Client: What surface does this nanobody cover on its target, a PD-(D/E)XK nuclease domain-containing protein from Succinivibrio?

Consultant: A largely hydrophobic face formed by helices, with loops and polar strand residues along its edge. All structures and binding outcomes here are computed predictions, not laboratory measurements.

Client: The target sequence, possibly a single domain of the protein, is: MTSEASPYSREECQKALIKVFSAALNTFGYDDNEAFKSEHYCRDIIYFTLSLSGISAQREVISAKGRADLVVELTDKRYVFEFKLADTKSSEDKLLEEAVEQTKDKRYGEILPIKDLIRFAVVVNSNEKAVTEWKIVDIGL

The starting nanobody is: EVQLVESGGGLVQAGGSLRLSCVASGIDFSTGFMAWYRQPPGNERDWVATITFLLPFVADSVKGRFTVSRDNAKNTLYLQMNSLEPEDTATYYCWDLDYDIWGQGTLVTVSS

Structure prediction before any mutation:
């Protein structure tokens, strides 16, 4: 018997994940704004939240053309994330496009074993302490 | 197959309490990352509470009023909702990150 797909689209599941990332940043991030000026700090909060819950997550994962910020191994799929940090709303769109283009160029997540692979480009706004822009990156075959 | 089923929703007066349940089948509940979301009428789903096996955490808007917990022997996630307000009216969903699935939802209506 095949798993019934959620009555909600994959997009709703992806939105849920992003909202949890924002919740973790807001809940576990220090109020010190200087700490929130590091992409590595923001990624690390997300990494620890996942890892301490028993979800397989790895930072700085090497693939053929580069190093992914975060790779999350779920039961049937692999999520890969490229993070950018914005300190103004006006920079978010540009940074999102940079993350998208970097993800396409480096083809993050093409590692063994082969799995269903979803690539995220994610912008965290340091003043909002949340994910404020994100996009699924489709590379094609 | 993996399935999540929410229950415990209903109509309640402002100031009242409800306890929601999310029963999971087909997964090992003790190591999962699970959350409660809610969808008010005409709005998108929004995060309410998350539980890991180490720490629960809740949205600021429900802090001190809602508590998330789990009973691993019963594969059940709970949301205890106290001091309910009309703005808490929504369909409540549980979500499991590892399997990336939702339950069907349970409706909570808080009357003034």
């Amino acid at each position: 018997m095949t798993s019934e797909a959620s009555p909600y689209s994959r997009e709703e599941c992806q939105k849920a994940l992003i909202k949890v990332f924002s919740a973790a940043l807001n809940t576990f991030g220090y109020d010190d704004n200087e700490a929130f000026k590091s992409e590595h700090y923001c990624r690390d909060i997300i990494y620890f939240t996942l890892s301490l819950s028993g979800i397989s997550a790895q930072r700085e994962v090497i693939s053929a053309k580069g190093r992914a910020d975060l790779v999350v191994e779920l039961t049937d799929k692999r999520y890969v994330f490229e993070f950018k940090l914005a300190d103004t709303k006006s920079s978010e769109d540009k940074l999102l496009e940079e993350a998208v283009e970097q993800t396409k160029d480096k083809r993050y997540g093409e590692i063994l074993p082969i799995k269903d692979l979803i690539r995220f480009a994610v912008v965290v706004n340091s003043n909002e302490k949340a994910v404020t822009e994100w996009k699924i990156v489709d590379i094609g075959l | 197959e993996v399935q999540l089923v929410e229950s415990g929703g209903g109509l309640v007066q402002a100031g009242g309490s409800l306890r929601l349940s999310c029963v999971a089948s087909g997964i090992d509940f003790s190591t999962g990352f699970m959350a409660w979301y809610r969808q008010p009428p005409g709005n998108e789903r929004d995060w309410v509470a998350t539980i890991t096996f180490l720490l629960p955490f809740v949205a600021d808007s429900v802090k001190g009023r809602f508590t998330v917990s789990r009973d691993n022997a019963k594969n059940t996630l709970y949301l205890q909702m106290n001091s309910l307000e009309p703005e808490d009216t929504a369909t409540y969903y549980c979500w499991d990150l590892d399997y990336d699935i939702w339950g069907q939802g349970t409706l909570v209506t808080v009357s003034s």

Numbering runs sequentially along each chain, with no antibody scheme. Each candidate is compared with the template, meaning the best design so far.

The first change is D100->R in CDR3. The aspartate touches the target's C13, forms a salt bridge with K77 and hydrogen-bonds to Y79. What happens?

Consultant: Predicted affinity falls sharply, and the nanobody has no reliable placement on the target. Arginine probably puts a long, positively charged side chain beside the target's K77, turning attraction into repulsion. The starting design remains the template.

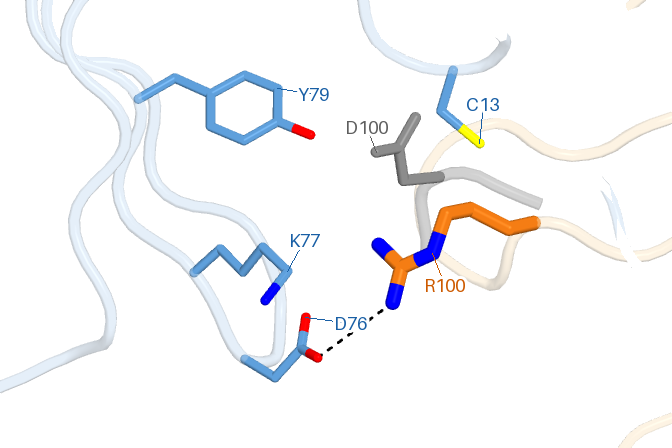
D100->R beside target C13, D76, K77 and Y79, with the old side chain gray, the new one orange and target residues blue. Each close-up shows one of several predicted models, with close polar atoms joined by dashes; the text follows the consensus of the predictions, so the two can differ.

Client: What about F33->R in CDR1? The phenylalanine lies against the target's V20, T49, L50, S53 and I55.

Consultant: It brings a large fall in predicted affinity, again without a trustworthy pose. That patch is mostly nonpolar and has no acidic partner for arginine, so burying a charge there is likely costly. F33 stays.

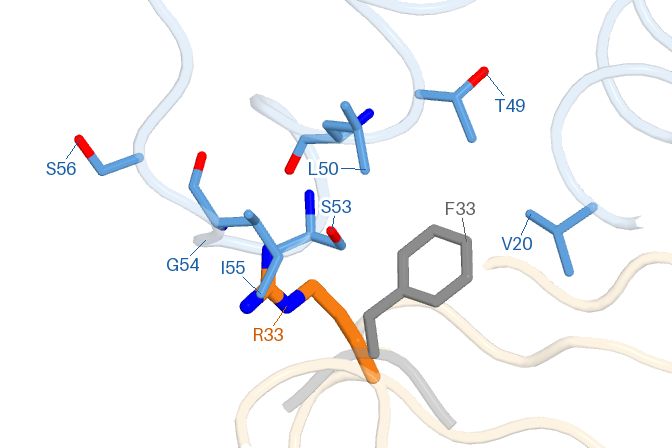
F33->R, laid onto the earlier design's pose, near target V20, T49, L50, S53 and I55.

Client: And F33->M, against that same patch?

Consultant: Predicted affinity is about level. Methionine keeps the target's V20, T49, L50 and S53 but loses I55, while the binder's F53 gains a backbone hydrogen bond with target L52. A flexible hydrophobic chain seems able to stand in for the ring, but with no advantage the template is unchanged.

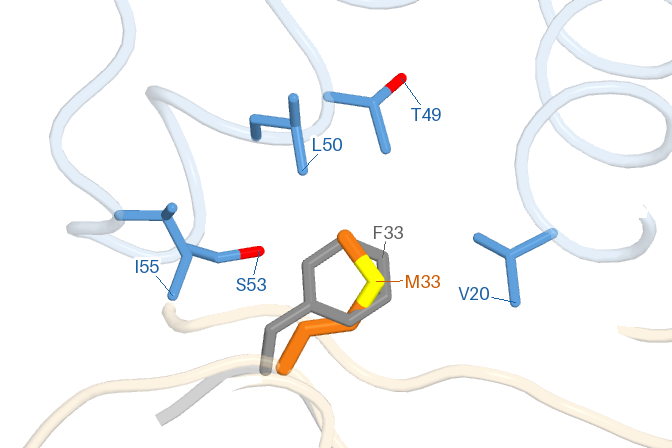
F33->M with target V20, T49, L50, S53 and I55.

Client: This candidate combines F53->Y and F57->R in CDR2. F53 touches the target's S53, and F57 rests on its A23, T27, F28 and T49.

Consultant: Predicted affinity falls steeply, and no dependable complex emerges. Arginine looks poorly suited to the uncharged surface around target F28, but the tyrosine could contribute too, and this pair cannot separate them. Neither is kept.

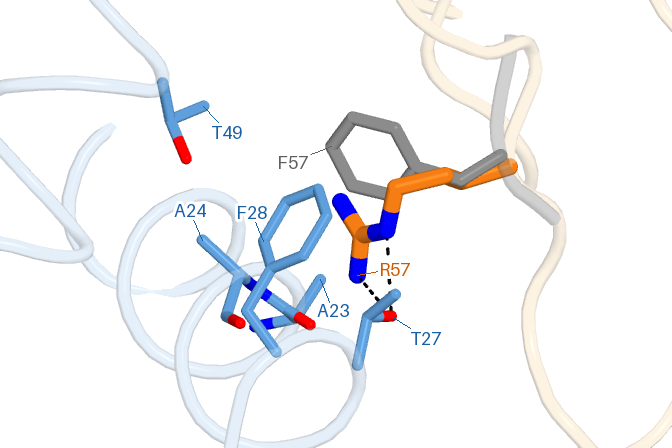
F57->R with target A23, A24, T27, F28 and T49.

Client: How about F33->W with L54->M? F33 occupies the patch around target V20 and L50, and the CDR2 leucine touches target L52.

Consultant: The pair makes predicted affinity fall a long way, leaving the pose uncertain. Tryptophan may be too bulky for a site that accepts phenylalanine or methionine, though the change at 54 could share the blame. Both are dropped.

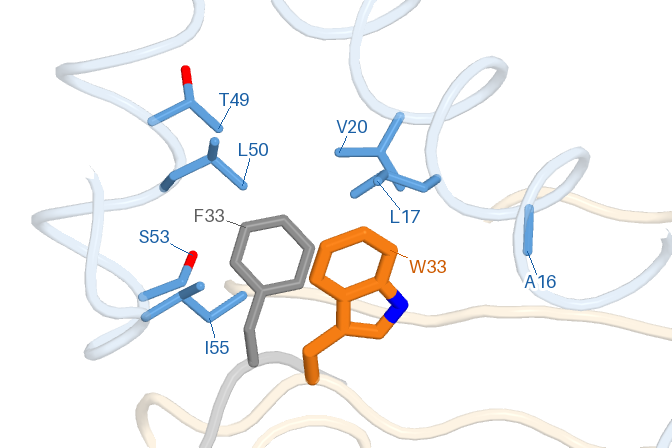
F33->W with target A16, L17, V20, T49, L50, S53 and I55.

Client: Next is D98->E in CDR3. The aspartate contacts the target's I55 and hydrogen-bonds to both the backbone and side chain of its T75.

Consultant: Predicted affinity rises. Glutamate gives up I55 but keeps those hydrogen bonds and adds one between its own backbone and that of T75. Elsewhere, binder E44 gains a salt bridge with target K15 and binder W102 reaches target E12, while binder R45 stops resting on target Y8. The extra methylene may let CDR3 sit more comfortably along the T75 loop. This candidate becomes the template.

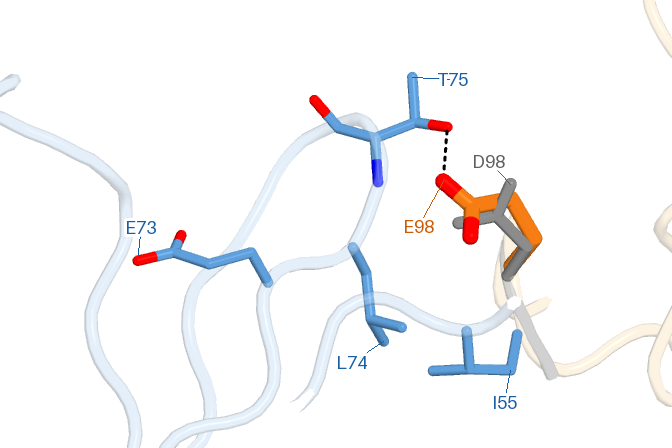
D98->E with target I55, E73, L74 and T75.

Client: What follows from L55->M together with D100->T? The CDR2 leucine touches target F28. D100 lies against target C13 and K77, with its salt bridge to K77 and hydrogen bond to Y79.

Consultant: Together they make predicted affinity rise, and both enter the template. Methionine still meets F28. Threonine keeps C13 and hydrogen-bonds to K77, giving up the salt bridge and the Y79 bond, and binder E98 now touches target L74. Neither change can be credited alone, but position 100 apparently does not need a negative charge.

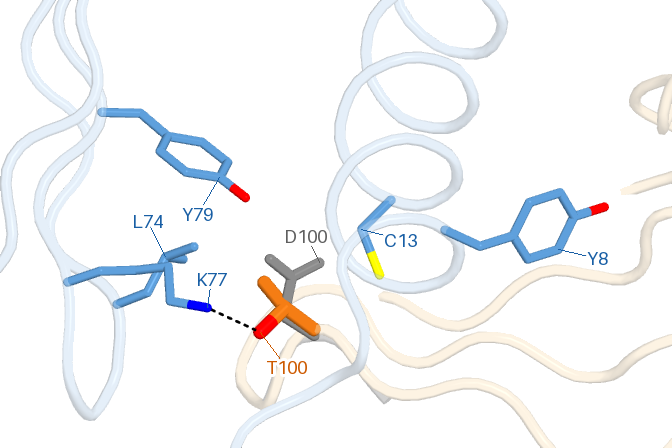
D100->T with target Y8, C13, L74, K77 and Y79.

Client: Then there is L97->I in CDR3, where leucine nestles among the target's L17, I55 and L74.

Consultant: Predicted affinity falls heavily. Isoleucine holds L17 and I55 but misses L74. Backbone hydrogen bonds also disappear between binder E98 and target T75, and between binder R45 and target K19. Isoleucine branches closer to the backbone, which probably fits this pocket less well and shifts its neighbours. Leucine stays.

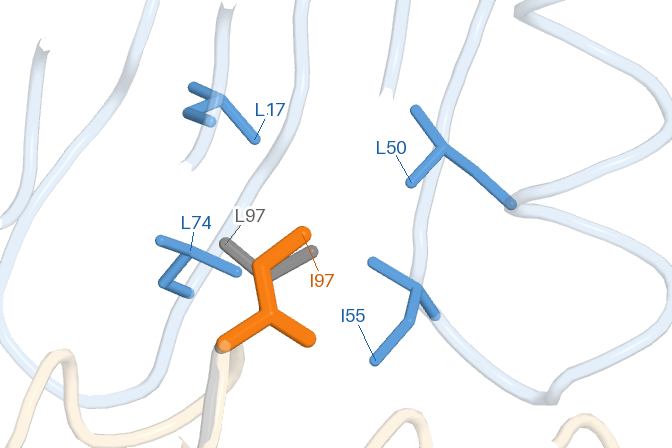
L97->I with target L17, L50, I55 and L74.

Client: What does F53->G do? In the current template that ring leans on the target's S53 and G54.

Consultant: The result is a rise in predicted affinity. Glycine forms a backbone-to-backbone hydrogen bond with target L52. Next door, binder T52 trades its packing against target S53 for T49 and L52, and hydrogen-bonds to the T49 backbone. Backbone bonds from binder G32 to target S53 and from binder E98 to target T75 are lost. Removing the side chain plausibly lets CDR2 settle closer to the helix. G53 is carried forward.

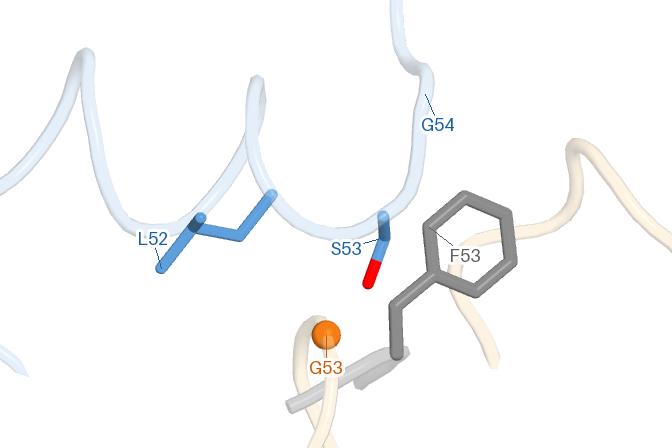
F53->G with target L52, S53 and G54.

Client: And L54->V? By now this binder leucine has no persistent contact with the target.

Consultant: Predicted affinity hardly moves. Valine makes no lasting contact either, so there is probably little to gain or lose from the smaller side chain. The template keeps L54.

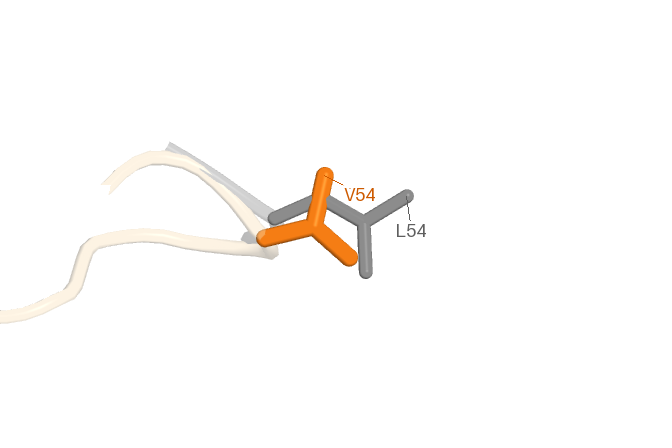
L54->V, with no target residue near enough to be drawn.

Client: Consider T100->E. Threonine touches target C13 and hydrogen-bonds to K77.

Consultant: There is no appreciable change in predicted affinity. Glutamate contacts the target's C13, L74 and K77, and restores the K77 salt bridge and Y79 hydrogen bond. Binder E98 gains backbone bonds with target T75 and binder M55 reaches target L52, while binder T52 loses a hydrogen bond to target S53. The cost of stripping water from a charge may offset the gains. T100 remains.

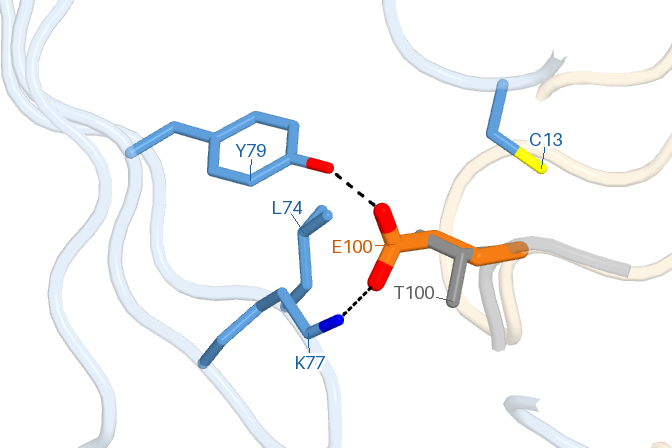
T100->E with target C13, L74, K77 and Y79.

Client: What about F57->V, where the ring spans the target's A23, A24, T27 and F28?

Consultant: Predicted affinity falls. Valine retains T27 and F28 but reaches neither alanine. Binder E44 and R45 lose their bonds to target K19 and binder T52 leaves target L52, although binder G32 regains its backbone bond with target S53. Valine seems too small to cover this shallow hydrophobic surface, so F57 is retained.

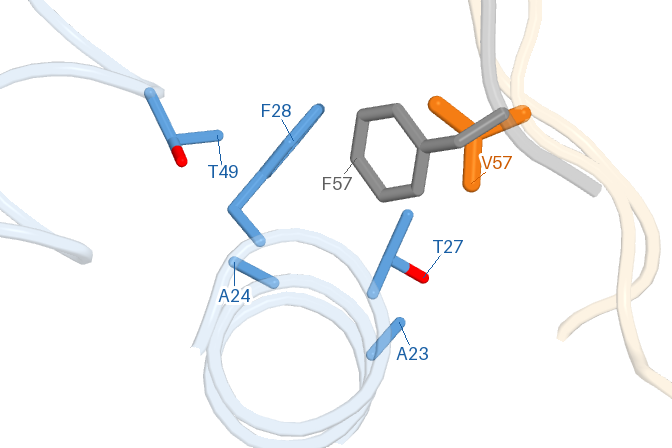
F57->V with target A23, A24, T27, F28 and T49.

Client: Its neighbour gives V58->Y. The valine has no regular partner on the target.

Consultant: Predicted affinity stays much the same, and tyrosine finds no partner either. Elsewhere, binder G32, M55 and E98 gain contacts, while binder D46 loses its salt bridge to target K19 and binder T52 its hydrogen bond to target S53. Position 58 appears to lie outside the interface, and the template stands.

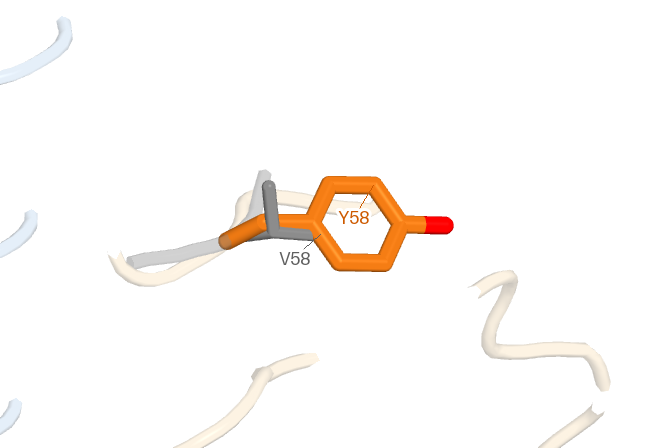
V58->Y, with no target residue close enough to appear.

Client: How does G53->S fare? The glycine's backbone hydrogen-bonds to that of target L52.

Consultant: With serine, predicted affinity falls. It still bonds to the L52 backbone, but binder T52 loses its hold on target T49 and L52. Binder L54 touches target L52 and binder E98 gains backbone bonds with target T75, without making up the difference. Even a small side chain may prevent the close approach that glycine allows. G53 stays.

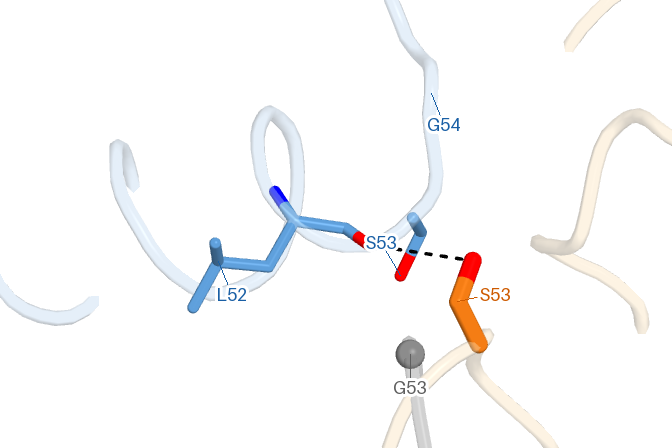
G53->S on the binder, with target L52, S53 and G54.

Client: And L97->F, in the pocket that leucine fills between target L17, I55 and L74?

Consultant: Predicted affinity falls drastically, with no credible docked arrangement. The ring is probably too large. Taken with isoleucine, it suggests that this pocket selects for shape as well as hydrophobicity. The change is discarded.

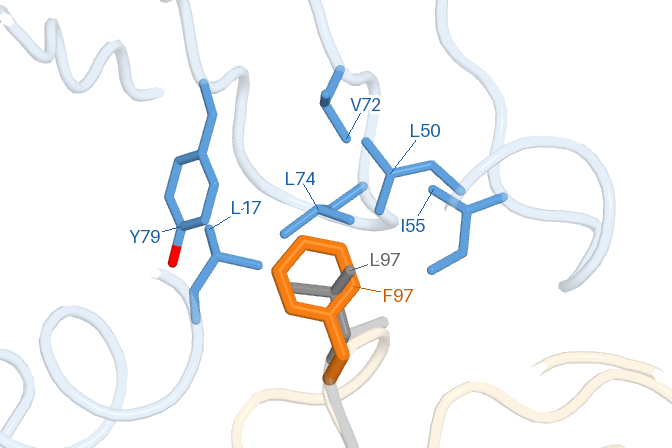
L97->F with target L17, L50, I55, V72, L74 and Y79.

Client: Which design is best overall?

Consultant: The template carrying F53->G, L55->M, D98->E and D100->T. Its predicted affinity is far above that of the start, and its interface is modelled with confidence.

Its sequence is: EVQLVESGGGLVQAGGSLRLSCVASGIDFSTGFMAWYRQPPGNERDWVATITGLMPFVADSVKGRFTVSRDNAKNTLYLQMNSLEPEDTATYYCWDLEYTIWGQGTLVTVSS

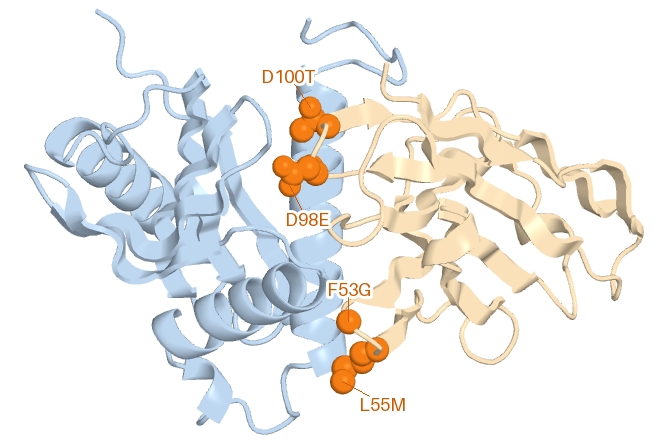
The final complex, with the target pale blue, the binder pale orange and side chains that differ from the start as orange spheres.

Client: So what does this target want from a binder?

Consultant: The predictions favor well-fitted hydrophobic side chains at the core: leucine at binder 97 among target L17, I55 and L74, phenylalanine or methionine at 33 over target V20 and L50, and phenylalanine at 57 across target A23 to F28. They favor glycine at binder 53, apparently so that binder T52 can reach target T49.

At the edge, they favor glutamate at binder 98 beside target T75, and threonine or glutamate at 100 beside target K77. Methionine at 55 meets target F28, though its own contribution is unknown. Binder Y37, W47, W95 and W102 cover the helix around target A16 and V20, and binder E44 and D46 pair with target K19, but none of these is varied. Positions 54 and 58 show little preference in the single changes tried.

The predictions argue against arginine at 33 or 100, isoleucine or phenylalanine at 97, shrinking 57 to valine, and restoring a side chain at 53. Tryptophan at 33 and arginine at 57 are also suspect, although each appears only alongside another change.